# Designing a minibinder for an Actinomycetota DUF4254 domain-containing protein

Target sequence: MIAVGSRHGHRRAILRAMFRRKPDLPPDLHAAWWSFVDCAEVIEAGRRVLLGTLPTGRVEPAPIGAGTDAVRRSITDARAWMPDWRLDELEHDWQECVDALDAAEKALDDVDQVAASTDELEELLTILQDVIDPLDTFADAEREWRRRWRPPKERADVG

Starting binder, 85 residues: SEEKERVLKMIDEIFEELAELEREGPTEKAVRKIRFRIDYLEIYVEKIIAAGDPSEVDELEALLELLKEAREKLREIVEEERAAA

Predicted complex (target, then binder):
Amino acid sequence: MIAVGSRHGHRRAILRAMFRRKPDLPPDLHAAWWSFVDCAEVIEAGRRVLLGTLPTGRVEPAPIGAGTDAVRRSITDARAWMPDWRLDELEHDWQECVDALDAAEKALDDVDQVAASTDELEELLTILQDVIDPLDTFADAEREWRRRWRPPKERADVG
Amino acid sequence: SEEKERVLKMIDEIFEELAELEREGPTEKAVRKIRFRIDYLEIYVEKIIAAGDPSEVDELEALLELLKEAREKLREIVEEERAAA
């Protein structure tokens, strides 16, 4: 049983601890970074709920619907936070993430329909790719930010 | 068990796709497909472990180690492509 409310707070604390070594960003990007992290965290949470509803054998529609609903809620939450990190310096990444949310949301309708009509796991996984691929945009952007803005301690080890 | 054999077959397919990706060069779509399949299988194996058959834990953890190896290989292929570009 997952406790409602405490789940988000606990996972945010764990994920923020994992981000303790925040990228070495210019000071005017600090607030935007945390808003982006909020988006990326809620998207990853929805993504994992969806993956956790997938069958271990035959496809059954009802559990998958709970997963796609969780991703829809995650998309709604992420959209609410997207304006908080929209800066001129980040516009390209920001627009790619908006496009990703749009693409994932559109693909979710197809997943619900396919899940109701197929019993083959591989067909389901193939269509789920259309939801998962756009959502990976957030993790890819985070990885690129960390590469671009590595903390001085990590650079000193090289140098 | 039938579930373990199914997972192992899918892992074998992932390593075949990784070998092809390495020789032909990674594309963003192919990388994301492989990453998705690794993520799905990790969750699947974790669910089997949580179901609580202690006699199978060592074999199931070996499957998780294979998935970790697949993820590390994927990362290496992507990093080599970026270095070549």
């Amino acid at each position: 049983m997952i406790a409602v409310g405490s789940r988000h707070g606990h996972r945010r604390a764990i994920l923020r601890a994992m981000f303790r070594r925040k990228p070495d960003l210019p000071p005017d990007l600090h607030a935007a970074w945390w808003s982006f992290v909020d988006c990326a965290e809620v998207i990853e949470a929805g993504r994992r709920v969806l993956l956790g509803t997938l069958p271990t054998g035959r496809v059954e529609p009802a559990p998958i619907g709970a997963g796609t609903d969780a991703v829809r809620r995650s998309i709604t939450d992420a959209r609410a936070w997207m304006p908080d990190w929209r800066l001129d310096e980040l516009e390209h990444d920001w627009q790619e993430c908006v496009d990703a949310l749009d693409a994932a949301e559109k693909a979710l309708d197809d997943v619900d329909q396919v899940a109701a009509s197929t019993d083959e796991l591989e067909e389901l996984l193939t269509i789920l790719q259309d939801v998962i691929d756009p959502l990976d945009t957030f993790a890819d952007a985070e990885r690129e930010w960390r590469r671009r803005w590595r903390p001085p301690k990590e650079r000193a080890d090289v140098g | 068990s039938e579930e373990k054999e199914r997972v192992l077959k899918m892992i074998d397919e992932i390593f075949e796709e990784l070998a092809e990706l390495e020789r032909e060069g990674p594309t963003e779509k192919a990388v994301r497909k492989i990453r998705f399949r690794i993520d799905y299988l990790e969750i699947y194996v974790e669910k089997i472990i949580a179901a609580g058959d202690p006699s199978e834990v060592d074999e199931l953890e070996a499957l998780l180690e294979l998935l970790k190896e697949a993820r590390e290989k994927l990362r290496e292929i992507v990093e080599e492509e970026r270095a070549a570009a």

The target site is mostly helical. It combines nonpolar residues such as Leu51, Leu125 and Ile132, a loop from Leu54 to Gly57, basic Arg47 and Arg48, and acidic Asp133, Asp136 and Asp140.

All structures and outcomes here are computed, not measured. Each mutant carries one replacement in the binder and is compared with the working design, the best so far.

## 1. I43V

Does binding survive I43V intact? Yes, and it is predicted to improve.

Ile43, on binder helix 2, rests against target Arg48 and Leu51. The smaller valine keeps only Leu51, while binder Arg82 gains a salt bridge to target Glu144. Less bulk may let the helix settle more comfortably. Val43 is carried forward.

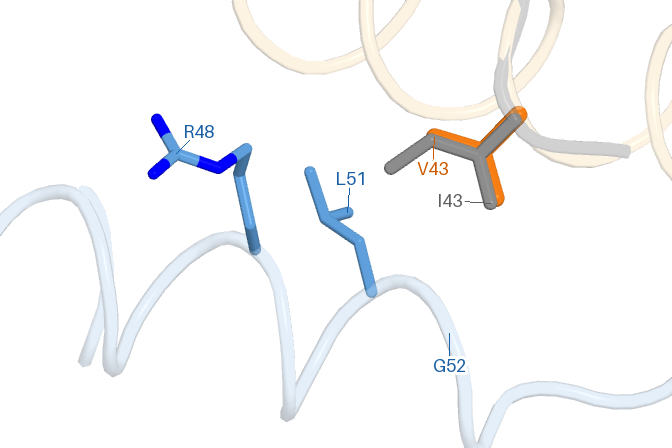
I43V, with the old side chain gray, the new one orange, and target Arg48, Leu51 and Gly52 blue. In every panel, a dashed line is a polar contact in that particular model; the description keeps to bonds found in a majority of the models.

## 2. A30G

Does A30G make a better, worse or equivalent binder? About equivalent, by prediction.

Neither alanine nor glycine makes a lasting target contact from this helix 2 position, so the lost methyl group seems to matter little. Ala30 stays.

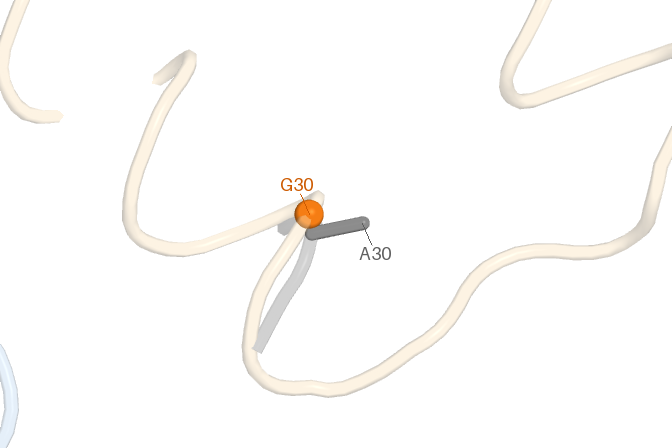
A30G, with no target residue near enough to draw.

## 3. R6I

Is R6I likely to affect the interaction? No, predicted binding stays about the same.

Arg6, on binder helix 1, only grazes target Gly57, Arg58 and Leu121, and isoleucine just brushes Gly57. Binder Arg32 loses a hydrogen bond to target Thr137 at no apparent cost. Arg6 stays.

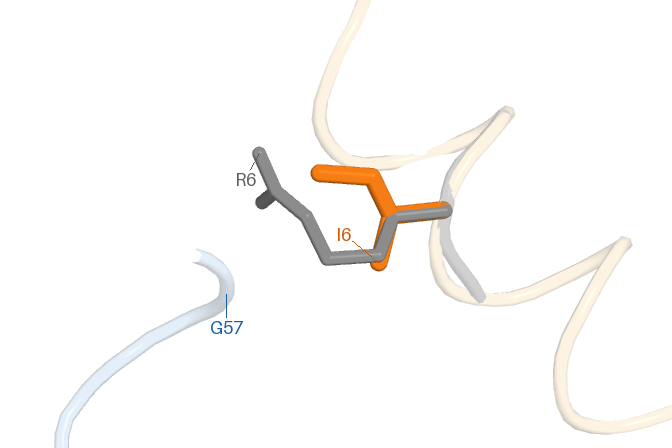
R6I near target Gly57, with the old binder overlaid on the new pose.

## 4. E3D

Is binding up, down or flat after E3D? Roughly flat, as modelled.

Both acidic side chains merely skim target Thr56 from helix 1. Binder Arg6 gains contact with target Gly57 without clear benefit, and Glu3 stays.

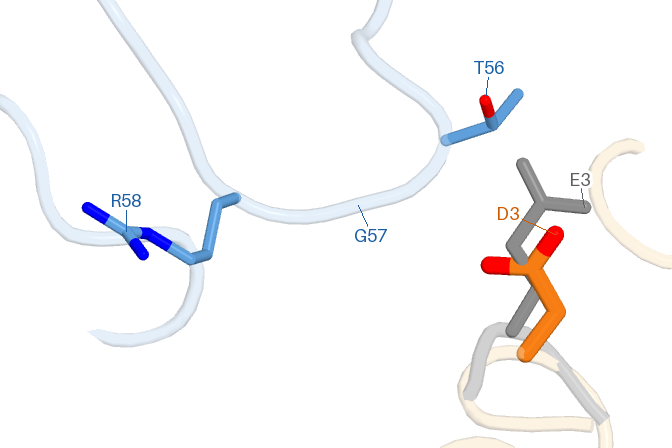
E3D beside target Thr56, Gly57 and Arg58.

## 5. R32K

Would you expect R32K to change the complex's stability? Yes, the complex is predicted to be destabilised.

On helix 2, lysine preserves Arg32's packing against target Asp133 and the hydrogen bond to its backbone. It loses salt bridges to target Asp133 and Asp140, a hydrogen bond to Thr137 and contact with Asp136. Binder Arg35 also loses its bridge to target Asp136. Arginine's broad guanidinium group probably reaches partners that a single amine cannot. Arg32 stays.

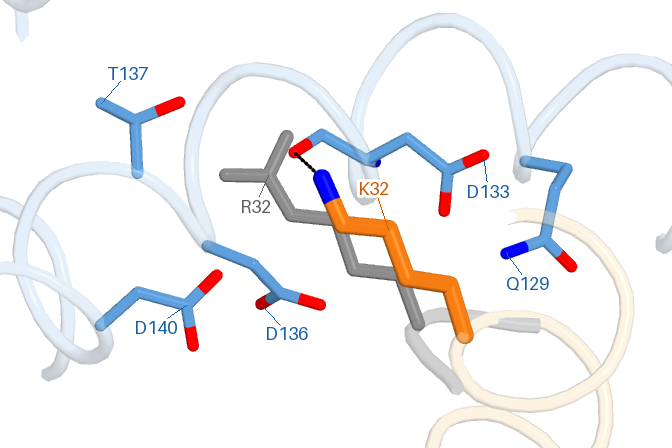
R32K among target Asp133, Asp136, Thr137 and Asp140.

## 6. K47Q

How does K47Q affect binding? It boosts predicted binding.

Both side chains hydrogen-bond from helix 2 to the backbone of target Gly52, but glutamine lies against Gly52 where lysine lies against Thr56. Binder Arg6 now touches and hydrogen-bonds to that threonine, suggesting that the shorter, neutral residue makes room at the loop. Binder Phe36 gains target Leu54, while binder Tyr40 loses target Leu121. Gln47 joins Val43 in the working design.

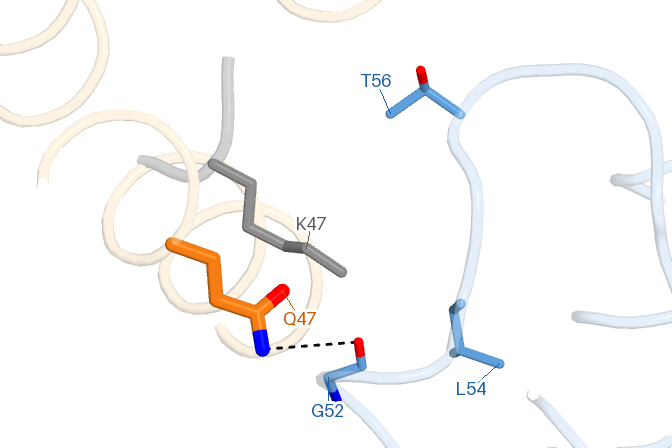
K47Q beside target Gly52, Leu54 and Thr56.

## 7. D39H

Does binding survive D39H intact? No, it is predicted to weaken greatly.

Asp39, on binder helix 2, forms a salt bridge with target Arg47. Histidine lacks the negative charge, a likely cause, but the mutant cannot be placed reliably, so its contacts are unknown. Asp39 stays.

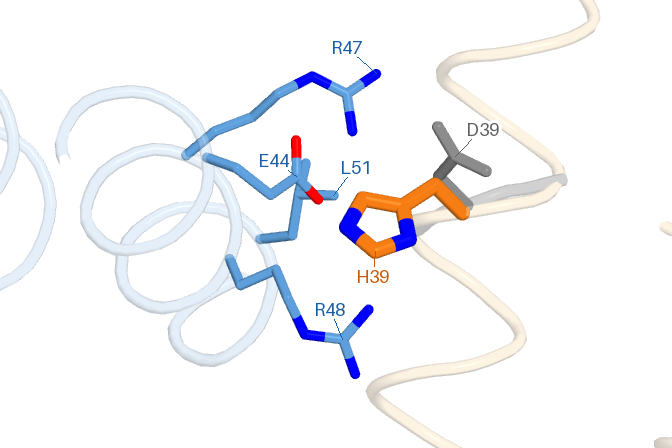
D39H overlaid on the earlier pose, near target Glu44, Arg47, Arg48 and Leu51.

## 8. Y40V

Does Y40V make a better, worse or equivalent binder? A far worse one, by prediction.

Tyr40, on binder helix 2, nestles against target Leu54, Pro55 and Leu125 and hydrogen-bonds to the Pro55 backbone. The mutant has no dependable bound arrangement. Valine lacks a hydroxyl and is probably too short to span that surface. Tyr40 stays.

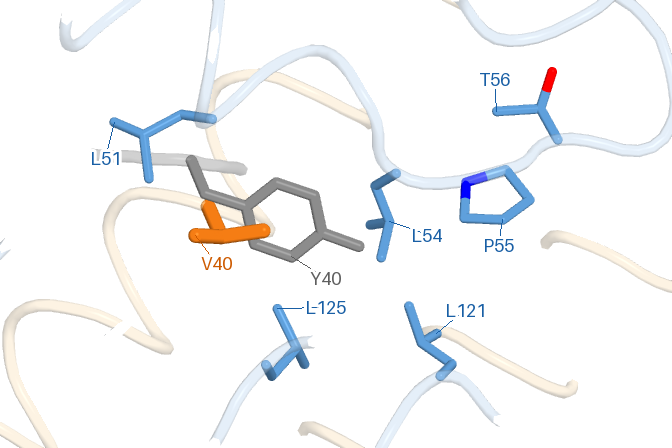
Y40V near target Leu54, Pro55 and Leu125.

## 9. M10N

Is M10N likely to affect the interaction? Yes, it is expected to hurt it badly.

Met10 reaches from binder helix 1 to target Thr56 and Leu121, whereas short, polar asparagine holds no steady contact. Binder Arg6 and Gln47 lose packing against the target, and binder Tyr44 loses its hydrogen bond to target Thr56. Methionine may brace this whole edge of the interface, and it stays.

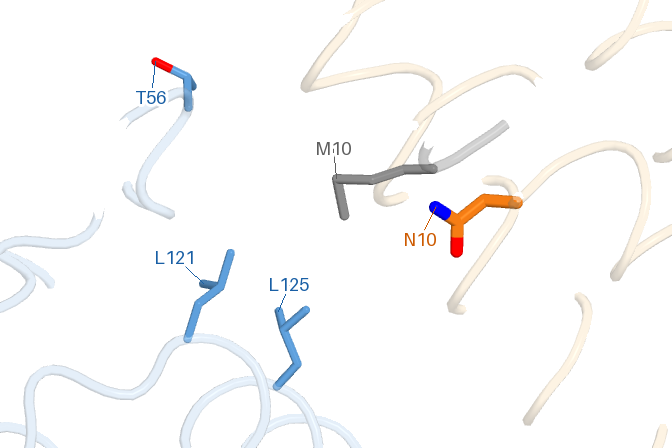
M10N near target Thr56, Leu121 and Leu125.

## 10. D39S

Is binding up, down or flat after D39S? Sharply down, as modelled.

Neutral serine cannot reproduce the salt bridge to target Arg47, and no trustworthy placement emerges. Since small serine and larger histidine both fare badly, charge is a likelier explanation than size. Binder Asp39 stays.

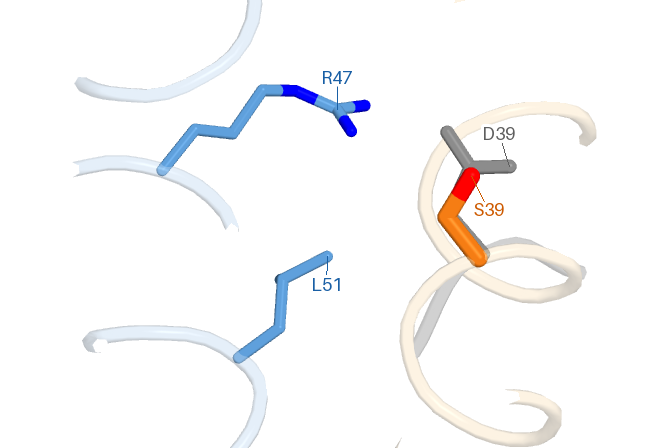
D39S overlaid on the earlier pose, near target Arg47 and Leu51.

## 11. V7E

Would you expect V7E to change the complex's stability? Yes, predicted stability falls.

Val7, on binder helix 1, hardly reaches target Thr56. Glutamate forms a salt bridge to target Arg58, which binder Glu3 and Ile48 now also touch. However, binder Arg6 lets go of target Thr56, and binder Phe36 of target Leu54. These losses may outweigh the gains. Val7 stays.

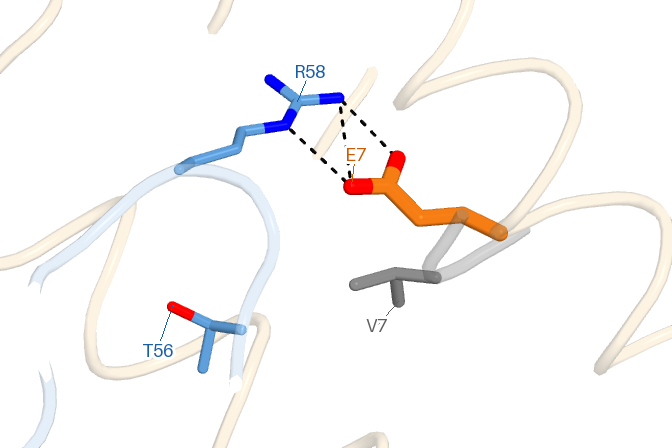
V7E beside target Thr56 and Arg58.

## 12. F36V

How does F36V affect binding? It erodes predicted binding.

From binder helix 2, Phe36 sits among target Leu51, Leu54, Leu125, Leu128, Gln129 and Ile132. Valine reaches only Gln129 and Ile132, probably leaving the leucine patch underfilled. The binder shifts, and its Arg6 and Arg32 lose hydrogen bonds to the target. Phe36 stays.

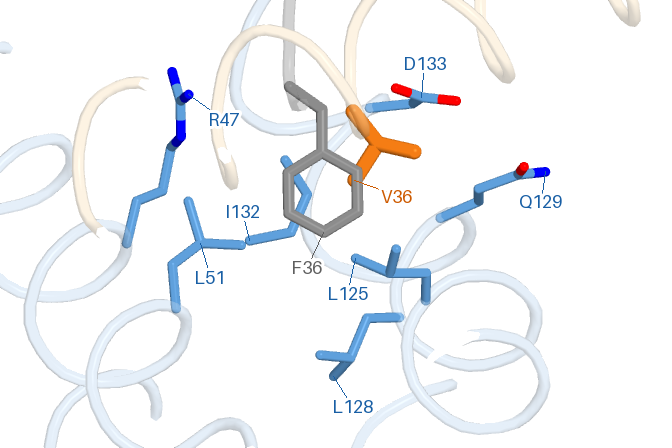
F36V among target Leu51, Leu125, Leu128, Gln129 and Ile132.

## 13. R82F

Does binding survive R82F intact? Yes, predicted binding is essentially unchanged.

Arg82, on binder helix 3, pairs with target Glu144 but also lies against like-charged target Arg147. Phenylalanine keeps neither contact, so the lost attraction and relieved repulsion may cancel. Arg82 stays.

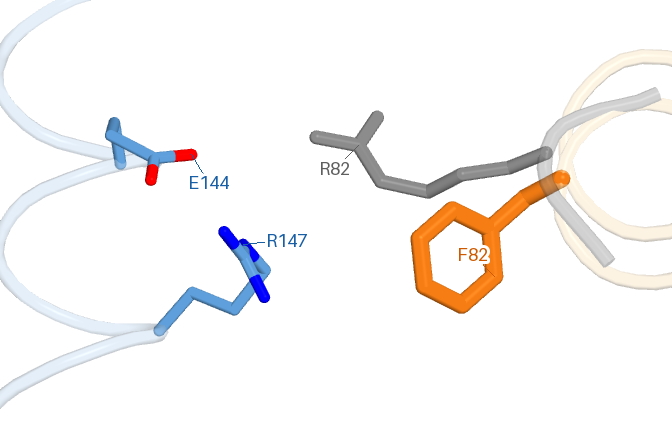
R82F near target Glu144 and Arg147.

## 14. F36Y

Does F36Y make a better, worse or equivalent binder? A worse one, by prediction.

Tyrosine retains most of phenylalanine's contacts and hydrogen-bonds to the backbone of target Leu125, but loses Leu54. Binder Arg6 releases target Thr56, and binder Tyr40 trades packing against target Pro55 for Leu121. Accommodating a hydroxyl in this nonpolar patch may disturb the fit at the loop. Binder Phe36 stays.

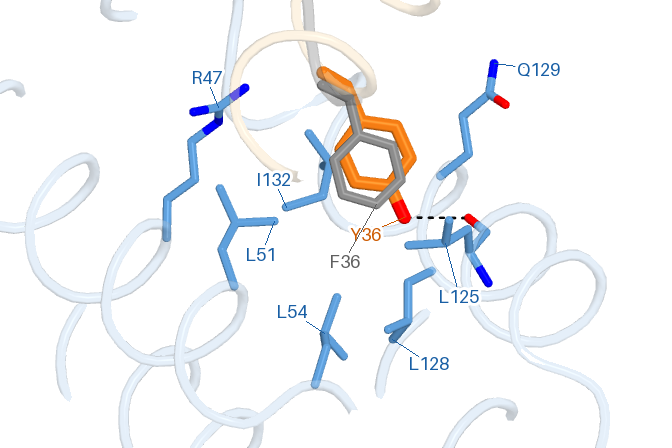
F36Y among target Leu51, Leu54, Leu125, Leu128 and Ile132.

## 15. K33L

Is K33L likely to affect the interaction? Yes, it is expected to damage it severely.

Lysine and leucine alike only brush target Gln129 from helix 2, so local contacts do not explain the result. The binder shifts: its Arg32 and Arg35 gain salt bridges, but Arg32 loses its hold on target Asp136 and the Asp133 backbone, and binder Met10 leaves target Leu121. Lys33 stays in the working design.

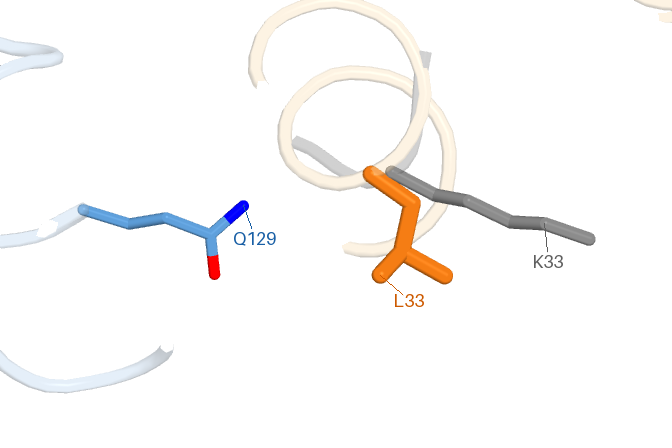
K33L near target Gln129, with the old binder overlaid on the new pose.

## 16. L41R

Is binding up, down or flat after L41R? Down, as modelled.

Leu41, on binder helix 2, grazes target Thr56, while arginine grazes target Leu121. Binder Met10, Arg32 and Tyr44 lose interactions with target Leu121, Asp136 and Thr56, respectively. The long, charged side chain may unsettle its neighbours. Leu41 stays.

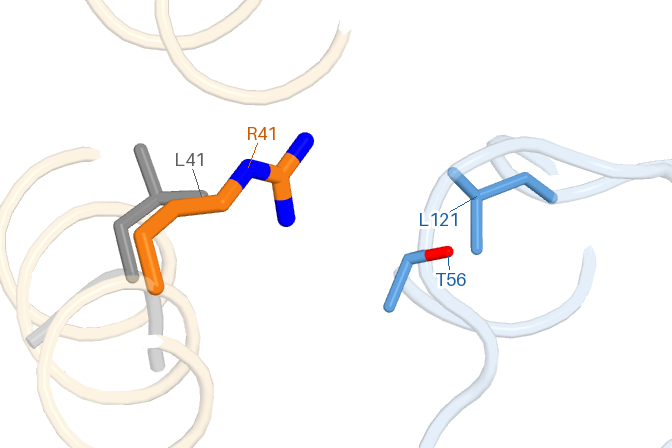
L41R near target Thr56 and Leu121.

## The final design

The best design combines I43V and K47Q. It is predicted to bind far better than the start, and its interface is modelled with confidence.

Final sequence: SEEKERVLKMIDEIFEELAELEREGPTEKAVRKIRFRIDYLEVYVEQIIAAGDPSEVDELEALLELLKEAREKLREIVEEERAAA

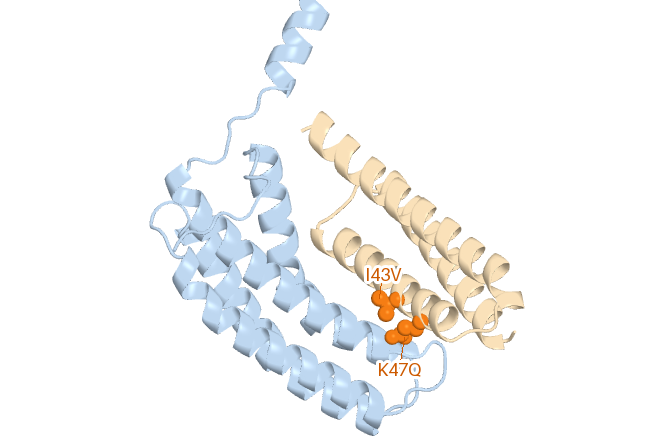
The final complex, with the target pale blue, the binder pale orange, and binder Val43 and Gln47 as orange spheres.

## What this target wants

The predictions favor an interface carried by binder helix 2: phenylalanine at 36 for the leucine patch, tyrosine at 40 for the loop, a negative charge at 39 facing target Arg47, and arginine at 32 for the aspartates. Compact valine suits position 43, and neutral glutamine suits 47. From helix 1, Met10 adds a long, nonpolar support.

They disfavor shrinking the aromatics, adding a hydroxyl at 36, removing the charge at 39, or using lysine at 32 or asparagine at 10. Binder Val7, Lys33 and Leu41 are also worth keeping despite their faint contacts, and a new salt bridge need not repay a disturbed fit elsewhere.